# A minibinder for a bacterial addiction module antitoxin

The target was a bacterial addiction module antitoxin.

Target sequence: MVKYRIEIKKSAAKEIEHIAHKDIKPVLEKIYSLAENPRPHNCKKLSGQEKYRIRCGDYRILYSIEDAILIIFVVKVGHRKDVYRGG

Starting binder: SGRIRRKLRRMARAPLNDTPEEFRRFFSEVVVAIRSLFVDDPYGAVEMFNFMIRVVRRLIRRYERAGNREIASFLRKILRSVERIARIYEEELQ

All structures were computer models, and the effects on binding were predicted from them rather than measured.

Step 1. The binder mutations S28A+E92W ranked far lower than the starting design. Binder S28 had hydrogen-bonded to target R5 and the backbone of I69, and binder E92 to the target backbone at K10 and S11. Neither replacement offered the same polar chemistry, and the variant could not be placed reliably on the target. Either mutation could have been responsible.

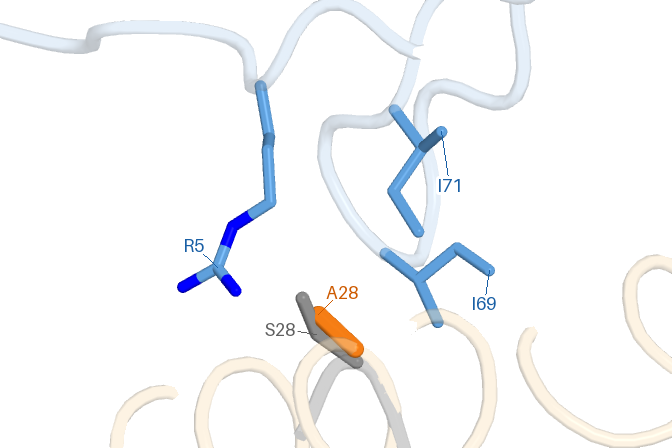
S28A beside target R5, I69 and I71, with the old side chain gray, the new one orange and target residues blue. In every panel, a dashed line is a polar contact in that particular model; the description keeps to bonds found in a majority of the models.

Step 2. I88D left the ranking about the same and was not kept. The isoleucine, in binder helix 4, had rested against target K9 and F73, whereas aspartate made a backbone hydrogen bond to K9. Binder E92 gave up some contacts but gained a salt bridge to target K9, so polar gains may have offset the lost packing.

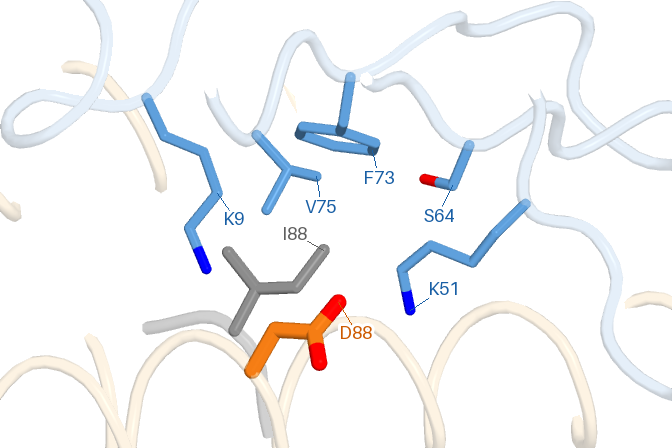
I88D with target K9, K51, S64, F73 and V75.

Step 3. With V32A, the design ranked roughly level with the start, and valine stayed. Both side chains reached from binder helix 2 to target R5, suggesting that a methyl group sufficed for this contact.

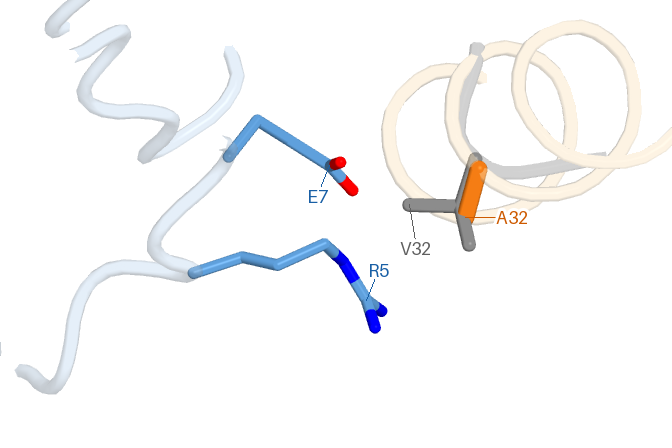
V32A next to target R5 and E7.

Step 4. S81Y ranked far lower. The binder's serine had hydrogen-bonded to target E66 while fitting against E66 and I69. No dependable binding arrangement emerged with tyrosine, whose ring was probably too large for the space.

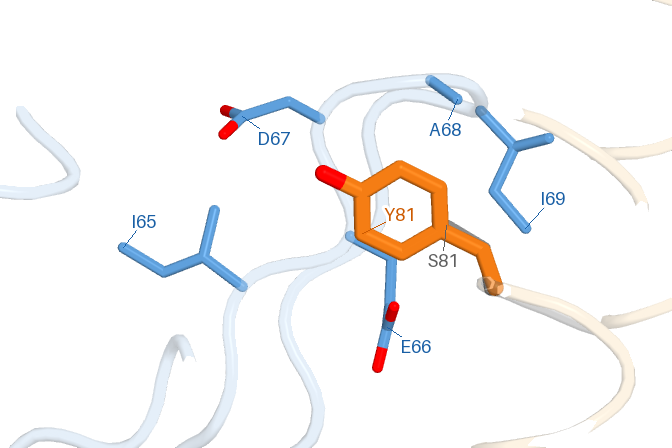
S81Y alongside target residues I65 through I69.

Step 5. V56I made little difference to the ranking and was set aside. Neither residue at this position in binder helix 3 kept up contact with the target, consistent with a conservative change outside the interface.

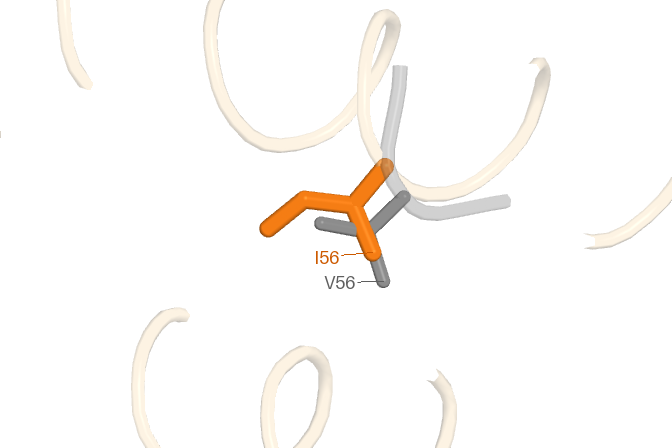
V56I, with no target residue near enough to be drawn.

Step 6. The pair I85V+E92F ranked far below the start. Binder I85 had lain against target E66 and F73, and valine shortened that side chain, while phenylalanine removed the carboxylate near target K9, K10 and S11. The variant's placement was uncertain, and the two effects could not be separated.

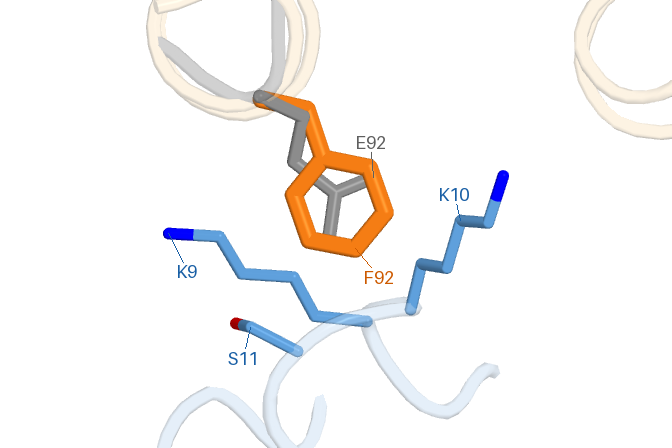
E92F laid onto the earlier design's pose, near target K9, K10 and S11.

Step 7. E92A alone also ranked far lower. The binder lost the glutamate that had leaned on target K9 and hydrogen-bonded to the backbone of K10 and S11, and no convincing complex was modelled. Since even a small replacement did this, the results of steps 1 and 6 may have reflected lost polarity more than added bulk.

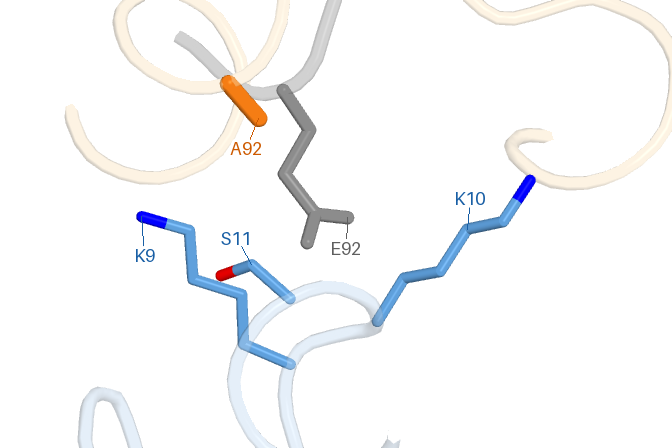
E92A facing target K9, K10 and S11.

Step 8. E29L ranked about even with the start and was not carried forward. Glutamate and leucine alike only grazed target R5 from binder helix 2, so the charge apparently contributed little. Binder E92 lost its hydrogen bond to the backbone of target S11 at no evident cost.

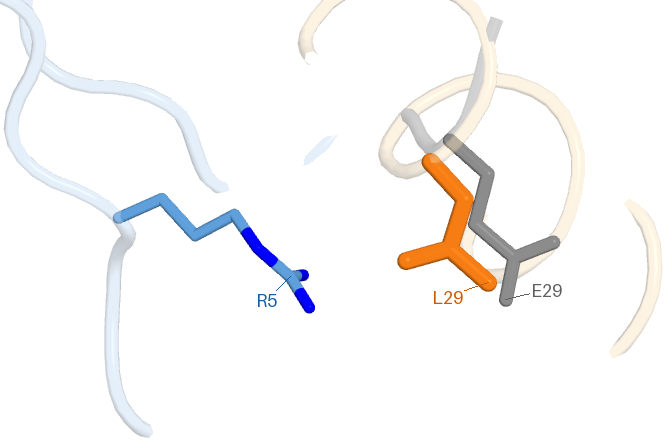
E29L near target R5.

Step 9. E91I+E92Q left the ranking essentially unchanged, and the start remained the best design so far. Binder E91 had only brushed target K9, and neither new residue held a steady contact. Elsewhere, gains such as binder V31 against target I69 and binder R84 against target E66 accompanied some lost packing. Glutamine's polarity or these shifts may have compensated, but the contacts did not explain why it fared so differently from alanine.

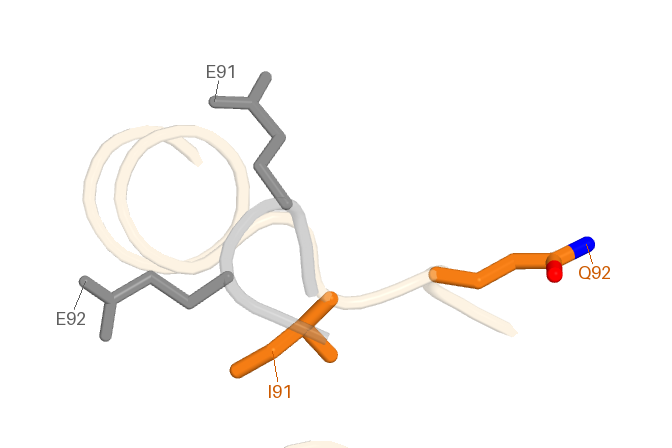
E91I+E92Q, with the old binder laid onto the new pose and no target residue close enough to be drawn.

Step 10. S28H ranked higher and became the best design so far. Histidine, in binder helix 2, preserved the hydrogen bond to the backbone of target I69. It gave up serine's hydrogen bond to target R5 and instead lay against R5 and I71, while binder R35 gained a hydrogen bond to the backbone of target I8. The ring probably helped by covering more surface while remaining able to hydrogen-bond.

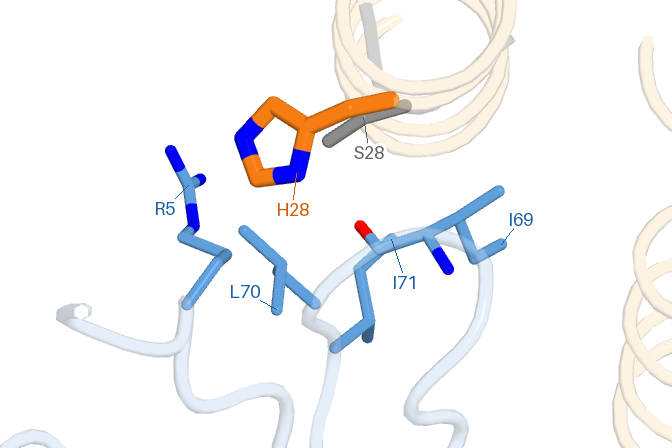
S28H among target R5, I69, L70 and I71.

Step 11. Added to the S28H design, R24N+R35H ranked lower and was dropped. Binder R24 had hydrogen-bonded to the backbone of target D67 and A68 and touched A68 and L70; the shorter asparagine kept only the bond to A68. Binder H35 met target E7 and F73 but lacked arginine's salt bridge to E7 and bond to the I8 backbone. Binder Y89 also parted from target F73. The decline could not be assigned to either mutation alone.

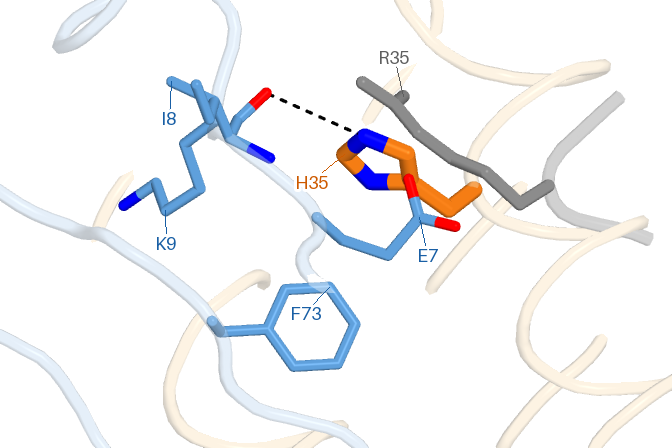
R35H with target E7, I8, K9 and F73.

Step 12. K77M ranked about the same as the best design so far, and lysine was retained. Both residues merely skimmed target A68 from binder helix 4, which probably left little to gain or lose.

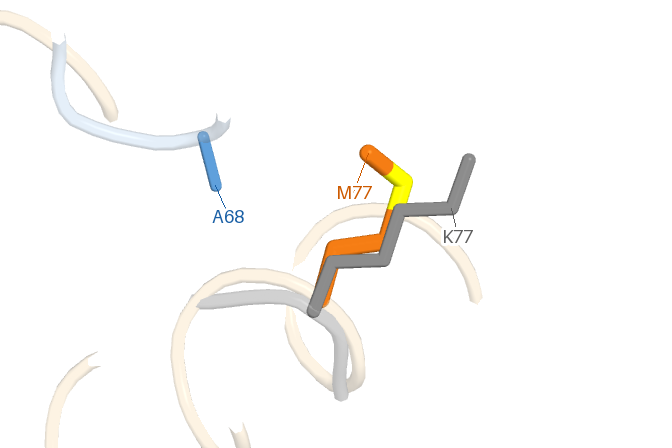
K77M beside target A68.

Step 13. With R24E+S81R, the design ranked far lower. No reliable complex was predicted. Glutamate probably suited the backbone carbonyls of target D67 and A68 poorly, as it lacks arginine's hydrogen-bond donors. Arginine at binder position 81 may, like tyrosine, have been too bulky, despite the opposite charge of target E66.

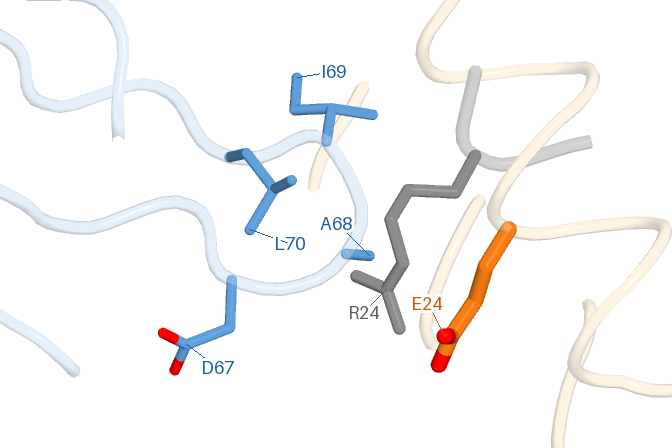
R24E facing target D67, A68, I69 and L70.

Step 14. K77H+E92A ranked far below the best design so far. Binder position 77 stayed in marginal contact with target A68, but A92 lost the glutamate's contact with target K9. Binder I88 also left that lysine, and binder R35 lost its bond to the target I8 backbone. Given step 7, E92A was the likelier cause.

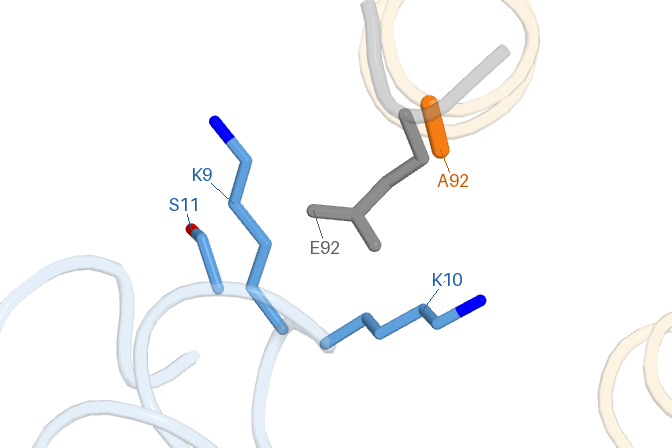
E92A with target K9, K10 and S11.

Step 15. I78V ranked higher and was carried forward with S28H. Both isoleucine and valine sat against target I69 from binder helix 4. The smaller side chain may have fitted more comfortably, but the unchanged contacts did not explain the gain.

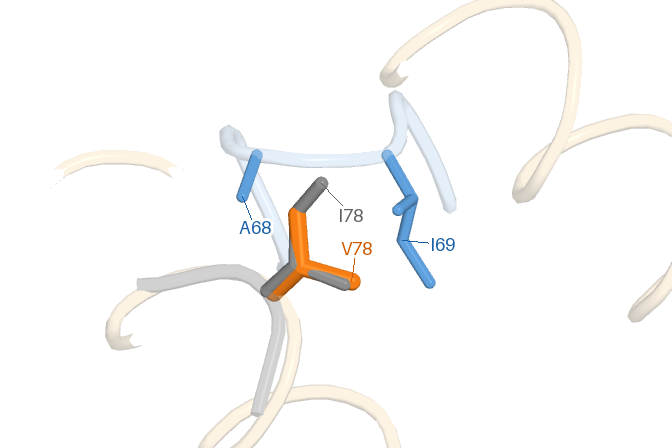
I78V next to target A68 and I69.

Step 16. F27M+R35W ranked far lower than the S28H+I78V design. Binder position 27 hardly reached target I69 with either residue. Tryptophan spread over target E7, I8 and F73 but forfeited arginine's salt bridge to E7 and bond to the I8 backbone, and binder E91 lost a salt bridge to target K9. Depriving target E7 of its polar partner was a plausible cause, although R35W was not tested alone.

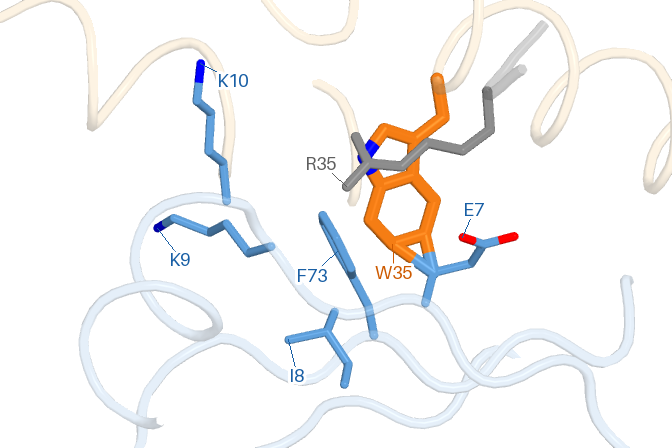
R35W among target E7, I8, K9, K10 and F73.

Step 17. R35H+Y89W ranked higher, and both mutations were kept. Binder H35 replaced the salt bridge to target E7 with a hydrogen bond and stayed against F73. Binder W89 touched target K9 as well as F73, where tyrosine had reached only F73. Binder H28 and V31 gained contact with target I69, although other contacts were lost, including that of binder I88 with target F73. Since R35H had also been part of the lower-ranked step 11, its effect may have depended on its companions, and neither mutation could take sole credit.

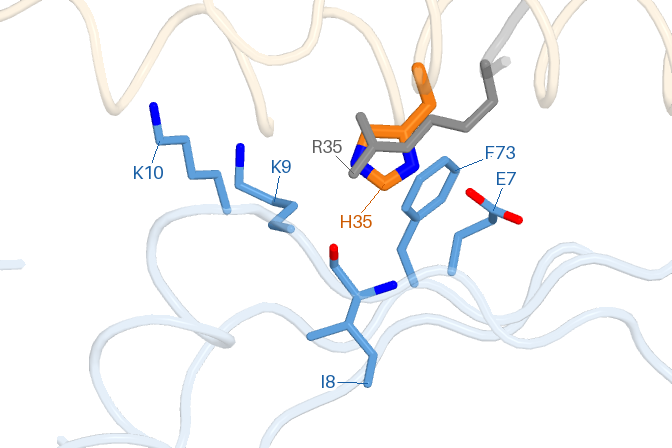
R35H beside target E7, I8, K9, K10 and F73.

The best design overall carried S28H+R35H+I78V+Y89W. It ranked far higher than the start, and its interface was predicted with confidence.

Final binder: SGRIRRKLRRMARAPLNDTPEEFRRFFHEVVVAIHSLFVDDPYGAVEMFNFMIRVVRRLIRRYERAGNREIASFLRKVLRSVERIARIWEEELQ

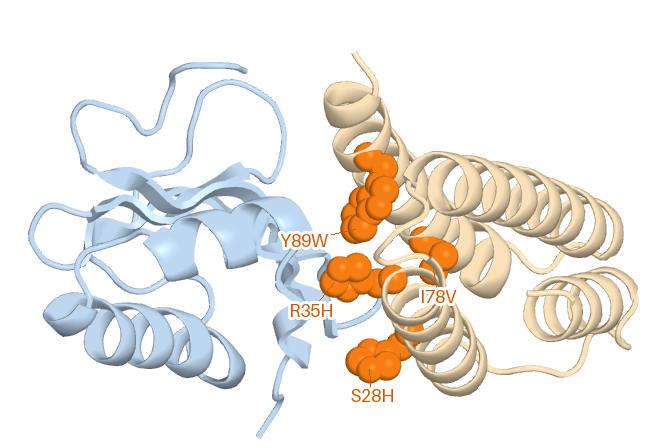
The whole final complex, with the target pale blue, the binder pale orange and side chains that differ from the start as orange spheres.

The predictions favored a binder whose helices 2 and 4 covered the target's hydrophobic I69, I71, F73 and V75, using V31, V78, I85, I88 and W89. Single mutations supported histidine at binder position 28, which combined packing with a hydrogen bond to the target backbone, and valine over isoleucine at 78. Tryptophan at 89 was favored together with histidine at 35.

Around this patch, the favored binder residues were polar: arginine at 24 for the backbone of target D67 and A68, a residue at 35 able to bond with target E7, a small serine at 81 and arginine at 84 for target E66, and glutamate at 92 for target K9 through S11. Binder positions 29, 32, 56, 77 and 88 tolerated the single mutations tried, without benefit. The predictions argued most clearly against a bulky residue at 81 and a nonpolar one at 92. On the weaker evidence of paired mutations, they also disfavored a shorter or acidic side chain at 24 and tryptophan at 35.